Q: What surface does this antibody Fv cover on its target, an acylphosphatase?

The target sequence is: MKSLSSSSPLETVAVRLRGKITGVGYRQAAVREGHLIGVRGWVQALPEGDILAVVQGTPDQVDKMLEWMRHGPPGARVTDFESEIEYTNRRFDRFEQL

The starting Fv is: VH: QVQLQESGPGLVKPSETLSLTCTVSGFPMENLNIHWVRQAPGKGLEWLGVITYEGVTAYNTPFTSRLTISVDTSKNQFSLKLSSVTAADTAVYYCARSFMGSFDHWGQGTLVTVSS VL: EIVLTQSPDFQSVTPKEKVTITCRASQSVSTKLHWYQQKPDQSPKLLIKHASTLASGIPSRFSGSGSGTDFTLTINSLEAEDAATYYCQQSYNRLPTFGQGTKLEIK

Backbone model:
Amino acid sequence: MKSLSSSSPLETVAVRLRGKITGVGYRQAAVREGHLIGVRGWVQALPEGDILAVVQGTPDQVDKMLEWMRHGPPGARVTDFESEIEYTNRRFDRFEQL
Amino acid sequence: QVQLQESGPGLVKPSETLSLTCTVSGFPMENLNIHWVRQAPGKGLEWLGVITYEGVTAYNTPFTSRLTISVDTSKNQFSLKLSSVTAADTAVYYCARSFMGSFDHWGQGTLVTVSS
Amino acid sequence: EIVLTQSPDFQSVTPKEKVTITCRASQSVSTKLHWYQQKPDQSPKLLIKHASTLASGIPSRFSGSGSGTDFTLTINSLEAEDAATYYCQQSYNRLPTFGQGTKLEIK
Repeated sequence: MKSLSSSSPLETVAVRLRGKITGVGYRQAAVREGHLIGVRGWVQALPEGDILAVVQGTPDQVDKMLEWMRHGPPGARVTDFESEIEYTNRRFDRFEQL
Repeated sequence: QVQLQESGPGLVKPSETLSLTCTVSGFPMENLNIHWVRQAPGKGLEWLGVITYEGVTAYNTPFTSRLTISVDTSKNQFSLKLSSVTAADTAVYYCARSFMGSFDHWGQGTLVTVSS
Repeated sequence: EIVLTQSPDFQSVTPKEKVTITCRASQSVSTKLHWYQQKPDQSPKLLIKHASTLASGIPSRFSGSGSGTDFTLTINSLEAEDAATYYCQQSYNRLPTFGQGTKLEIK
């Protein structure tokens, strides 16, 4: 059982986004941006076209990554963006496309 | 529909352990996060901690040494134990479900009085 | 810890008037700020989520605005049943916090 008695330097956020994001290289661009910002986690496309992601990093890193994800690469149009703090013990060691 | 109900003894003696249960019913919700929030008489809301359906917990800083939150997934029951209670722990205790950061479902609350 | 400070602590207002309640965060919480109404002897009820989105079943006289550190709950044309205590809550990080509350009395 993990107890959090103070703010952790690592935060984990689950993301679900929708829009015109297929065929624009969204996941590839997200992996590149994730590496540049220094976040860990993953990004995945669902069969219906939604993108799911988990983004882990410092609060500043997570904020920067989520702000990028709201817009995506050129050609993307994100129409719905939802996120939620994920309570998890998992530590990711890379940011990868699933 | 998700429904939450707190239960437990209403009176606890100082230095003993306060023990409460939150029963979730209506619709089983995997990935459910259950939070405990309390409110001393005439005071504001105070977040105590959270547990995930998988059993991962996080506790508010002042409570890390005294608070244990647990889950029995076979019964959709979430438990709170607060040890070494004092009069300052007298409060209404709520369990609540979060969705996208907001607490959209709350139990009715249960008053726990710490008194000799 | 992100501290939320509400203003005012208490307000007595006449029915049908407009009321504003503010919530100031000690650091940016983006739009991860939510508002609750709590009537005496009742559980809190979600009013506004994500700064400005009205929760299901909430009358349109309630609205919310703001982002970052400064947020406002507005009640247009108050009704007698709006007498309650109102709380803001942030979900920006792993430790949710509440404002201290604003008590409204209707005269």

A: It covers part of the target's strands, the loop following one of them, and a neighboring helical patch. All structures and outcomes here come from computation, not laboratory measurement. Antibody residues are marked heavy or light and numbered sequentially along each chain; the rest belong to the target.

Q: What does light R94H do in CDR-L3?

A: Predicted affinity is about unchanged, so the starting design remains the incumbent. Like arginine, histidine lies against Tyr87 and makes a backbone hydrogen bond to it. An added contact with Ile85 brings no clear benefit.

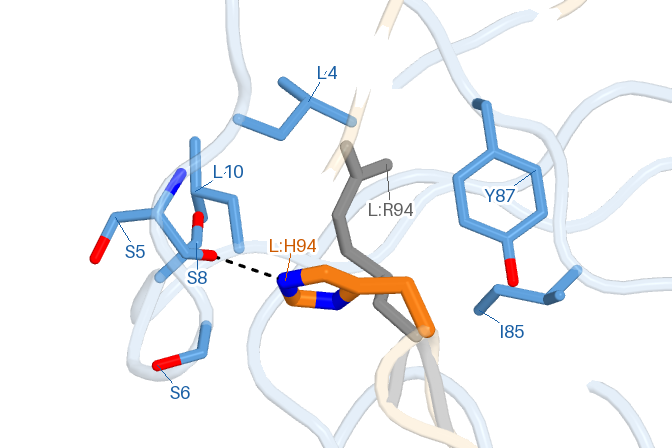
Light R94H near target Ile85 and Tyr87, with the old side chain gray, the new one orange and target residues blue. Only one of the repeated predictions is pictured each time, with dashes for its possible hydrogen bonds; the text follows the consensus of the predictions, so the two can differ.

Q: And heavy T52D, in CDR-H2?

A: The predicted effect is negative. Threonine only grazes Tyr87, and the aspartate variant cannot be placed reliably on the target. A charge beside the aromatic ring may be costly to strip of water, but there are no new contacts to confirm that.

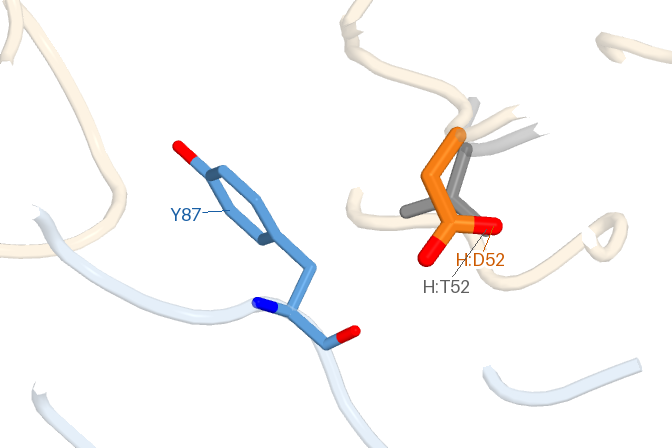
Heavy T52D beside target Tyr87, with the variant laid onto the earlier design's pose.

Q: What about heavy M100W, in CDR-H3?

A: It is predicted to boost binding greatly and becomes the incumbent. Methionine rests against Glu82 and makes a backbone hydrogen bond to Glu84. Tryptophan keeps both, spreads over Ala14, Val15, Arg16, Ser83 and Glu84, and adds a hydrogen bond to Glu82. Its broad indole ring probably succeeds by spanning neighboring strands.

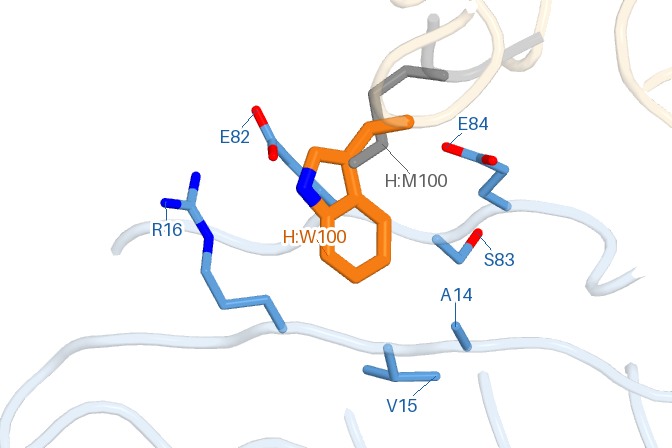
Heavy M100W with target Ala14 to Arg16 and Glu82 to Glu84.

Q: How does another aromatic, heavy W100F, compare?

A: Predicted affinity is lower, so tryptophan stays. Phenylalanine touches the same residues and keeps the backbone bond, but loses the hydrogen bond to Glu82. Its smaller ring, which has no donor, seems a less complete fit.

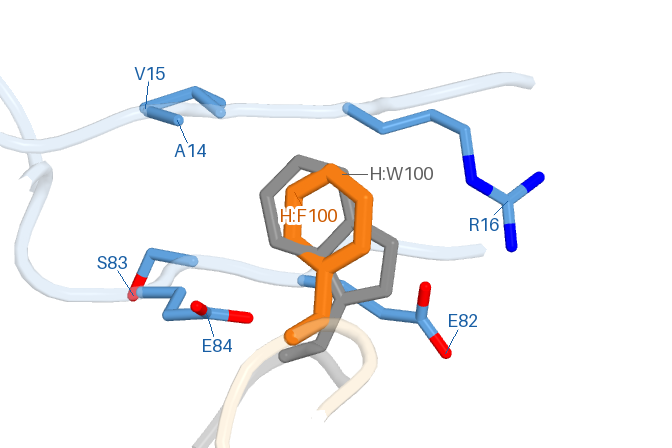
Heavy W100F with target Ala14 to Arg16 and Glu82 to Glu84.

Q: And heavy W100F + light N93S?

A: This pair is predicted to diminish binding. Phenylalanine again gives up the Glu82 hydrogen bond. In CDR-L3, asparagine skims Glu11, Ile85 and Tyr87, while serine skims only Ile85. A new salt bridge from light Lys49 to Glu82 does not rescue the variant, and phenylalanine alone could explain the decline.

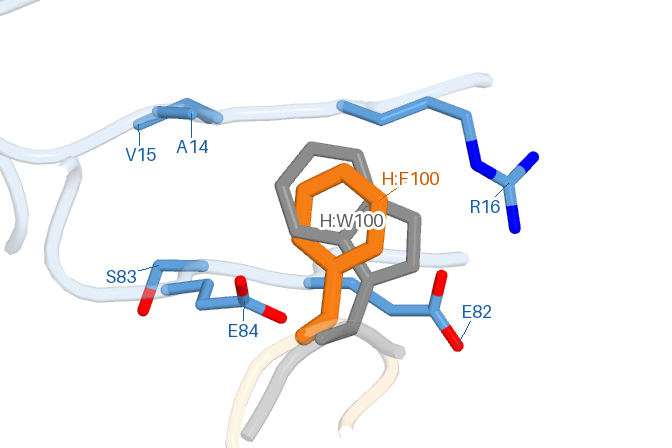
Heavy W100F near target Arg16, Glu82 and Glu84.

Q: What happens with heavy V56T, in CDR-H2?

A: The predicted effect is negative, and valine stays. It touches Tyr87 and Thr88, whereas the similarly shaped threonine touches only Tyr87. Although light His50 gains contact with Glu82, trading a methyl for a hydroxyl probably weakens packing against the target loop.

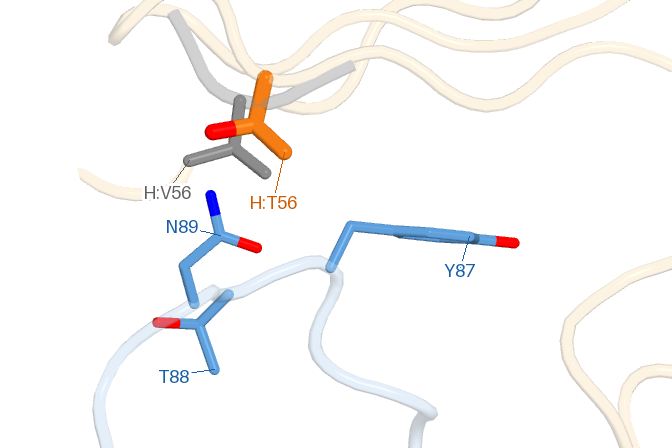
Heavy V56T beside target Tyr87, Thr88 and Asn89.

Q: And heavy G101H, in CDR-H3?

A: Predicted affinity is far lower. Glycine makes a backbone hydrogen bond to Glu84, while histidine yields no dependable model of the complex. The loop may need glycine's small size or flexibility to approach the strand.

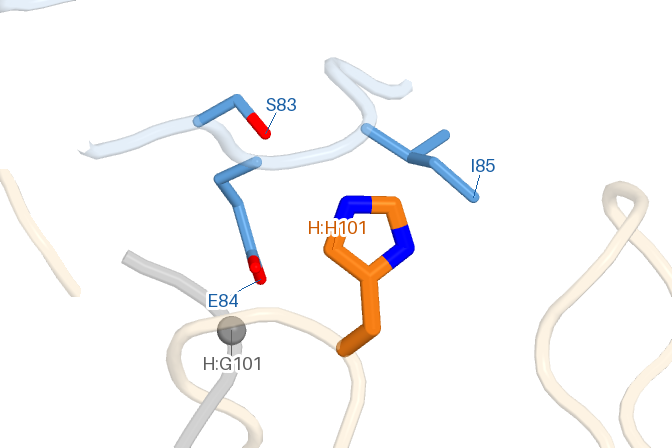
Heavy G101H near target Ser83, Glu84 and Ile85.

Q: What about light Y92K+N93S, in CDR-L3?

A: The predicted effect is positive, and both mutations join the incumbent. Tyrosine's hydrogen bond to Asp63, on the helical patch, gives way to a salt bridge from lysine. Serine retains only the faint Ile85 contact, dropping those with Glu11 and Tyr87. Charge pairing is a plausible cause, but neither mutation is tested alone.

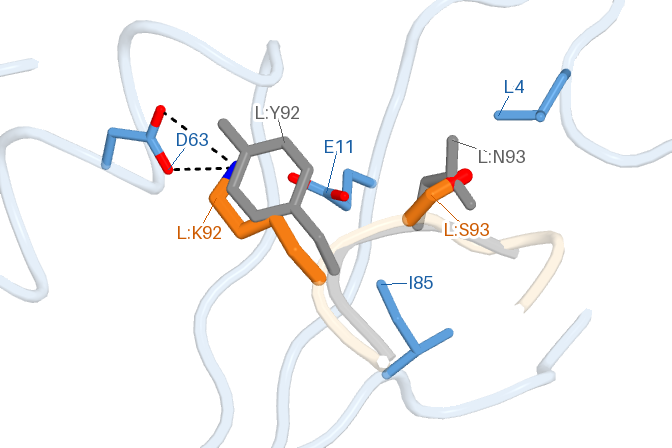
Light Y92K+N93S with target Glu11, Asp63 and Ile85.

Q: How does light K32N fare in CDR-L1?

A: Predicted affinity is higher, making this the incumbent. Both lysine and asparagine hydrogen-bond to Ser83. The new contacts lie elsewhere: heavy Phe99 meets Arg16, and heavy Trp100 reaches Leu52. The shorter, neutral side chain may let CDR-H3 settle more snugly on the strands.

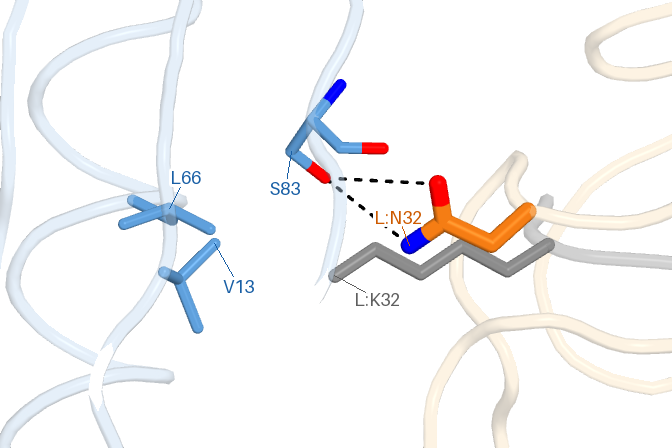
Light K32N with target Val13, Leu66 and Ser83.

Q: And light K92H+P96Y, in CDR-L3?

A: Together they are predicted to diminish binding. Histidine replaces the Asp63 salt bridge with a hydrogen bond, and tyrosine, like proline, only brushes Tyr87. Heavy Phe99 also loses Arg16. A mostly neutral histidine is probably a poorer partner for aspartate, though either mutation could contribute.

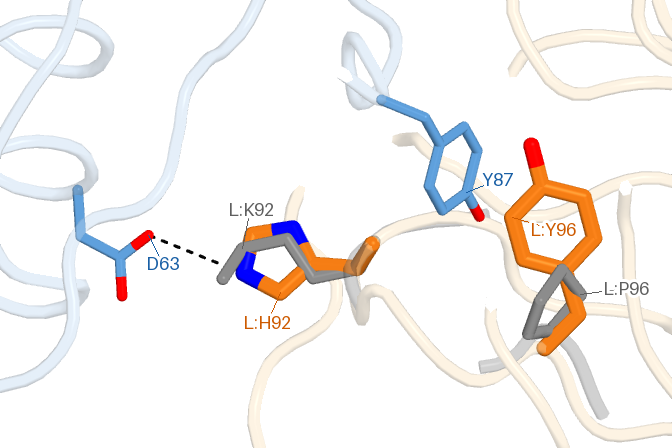
Light K92H+P96Y with target Asp63 and Tyr87.

Q: What does heavy V56I+W100Q do?

A: The predicted effect is strongly negative. Isoleucine adds Thr88 to valine's Tyr87 contact, but glutamine keeps only the Glu82 contact and the Glu84 backbone bond from tryptophan's wide footprint. Heavy Phe99 leaves Arg16, and heavy Gly101 loses its bond to Glu84 as heavy Ser98 gains one. The missing ring is the likeliest cause, although the two mutations are not separated.

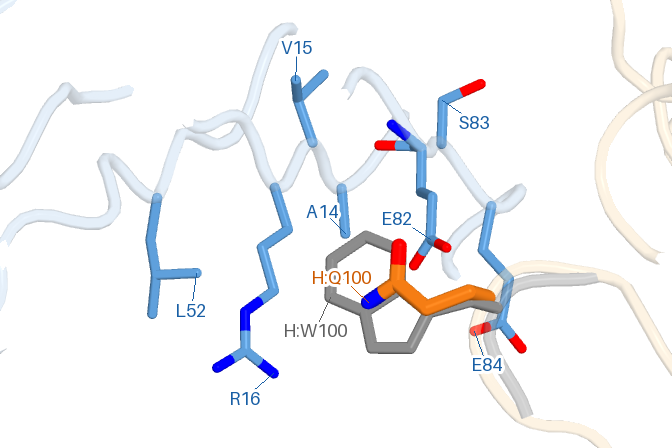
Heavy W100Q with target Ala14 to Arg16, Leu52 and Glu82 to Glu84.

Q: How does heavy W100F do on the present incumbent?

A: It lowers predicted affinity. Phenylalanine keeps most contacts but misses Leu52. Heavy Asn33 and heavy Ser98 gain hydrogen bonds to Glu84, while light Lys49 comes near the like-charged Arg16. Tryptophan has no Glu82 hydrogen bond in this incumbent, so its larger surface may be its more consistent advantage.

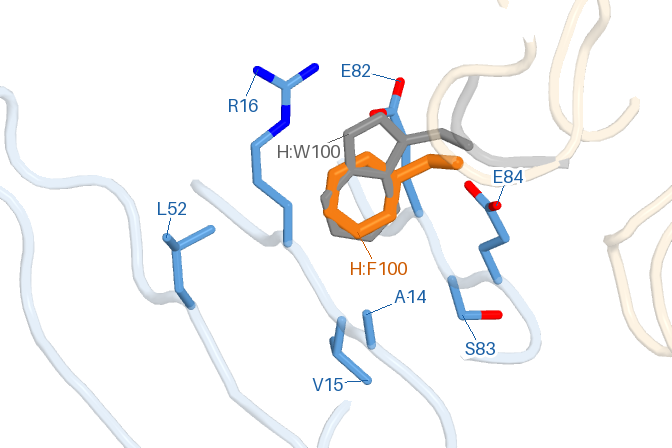
Heavy W100F near target Arg16, Leu52 and Glu84.

Q: And light P96L?

A: The predicted effect is roughly neutral, so proline stays. Either residue makes only glancing contact with Tyr87. At Glu84, heavy Ser98 gains a hydrogen bond, while heavy Trp100 loses its packing and heavy Gly101 its backbone bond; these shifts may offset each other.

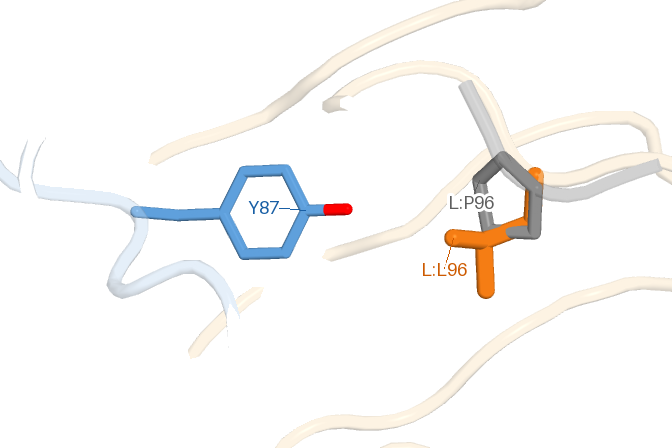
Light P96L beside target Tyr87.

Q: What about heavy W100F + light R94K?

A: Predicted affinity is lower. Lysine preserves arginine's contacts with Ile85 and Tyr87, including the backbone bond, while phenylalanine again loses Leu52. Heavy Ser98 gains a hydrogen bond to Glu84 and light Lys49 a salt bridge to Glu82, yet the result resembles that of phenylalanine alone.

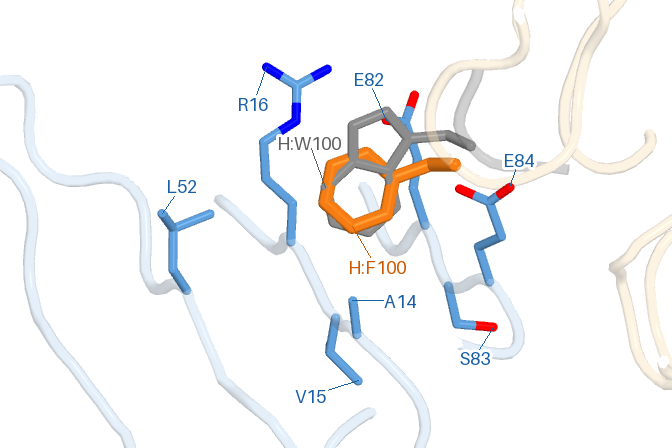
Heavy W100F near target Leu52, Glu82 and Glu84.

Q: And heavy G101R?

A: It is predicted to diminish binding sharply. Arginine keeps the backbone bond to Glu84 and adds packing and a hydrogen bond with Ser83. However, heavy Phe99 loses Arg16, heavy Trp100 loses Leu52, and light Ser30 loses its hydrogen bond to Arg70. Together with the histidine result, this suggests that bulk here disturbs the wider interface.

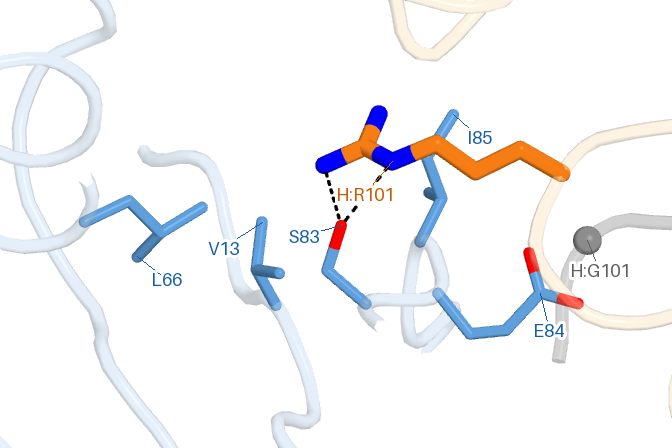
Heavy G101R near target Ser83, Glu84 and Ile85.

Q: Which design is best overall?

A: The incumbent carrying heavy M100W and light K32N+Y92K+N93S. Its predicted affinity is far higher than the starting design's, and its interface is modelled with confidence.

Its sequence is: VH: QVQLQESGPGLVKPSETLSLTCTVSGFPMENLNIHWVRQAPGKGLEWLGVITYEGVTAYNTPFTSRLTISVDTSKNQFSLKLSSVTAADTAVYYCARSFWGSFDHWGQGTLVTVSS VL: EIVLTQSPDFQSVTPKEKVTITCRASQSVSTNLHWYQQKPDQSPKLLIKHASTLASGIPSRFSGSGSGTDFTLTINSLEAEDAATYYCQQSKSRLPTFGQGTKLEIK

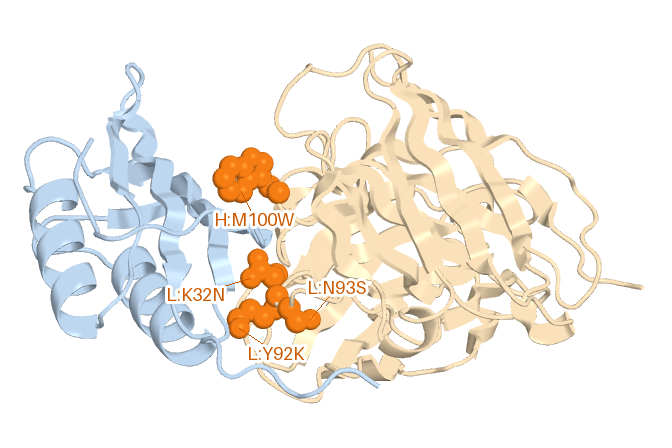
The whole final complex, target pale blue and binder pale orange, with side chains that differ from the start as orange spheres.

Q: So what does this target want from a binder?

A: On the strands, the predictions favor a broad aromatic, heavy Trp100, next to tiny heavy Gly101, both making backbone bonds to Glu84, with heavy Phe99 against Arg16. They prefer a short, neutral partner for Ser83 in light Asn32. Opposite Asp63 they favor positively charged light Lys92, though that evidence comes from paired mutations.

Around Tyr87, the favored surface is uncharged and largely nonpolar: heavy Val50, Thr52, Val56 and Ala58. Light Arg94 adds a backbone bond there, and histidine serves about as well. The predictions argue against shrinking heavy Trp100, adding bulk at heavy Gly101, placing a negative charge at heavy Thr52, or making heavy Val56 polar.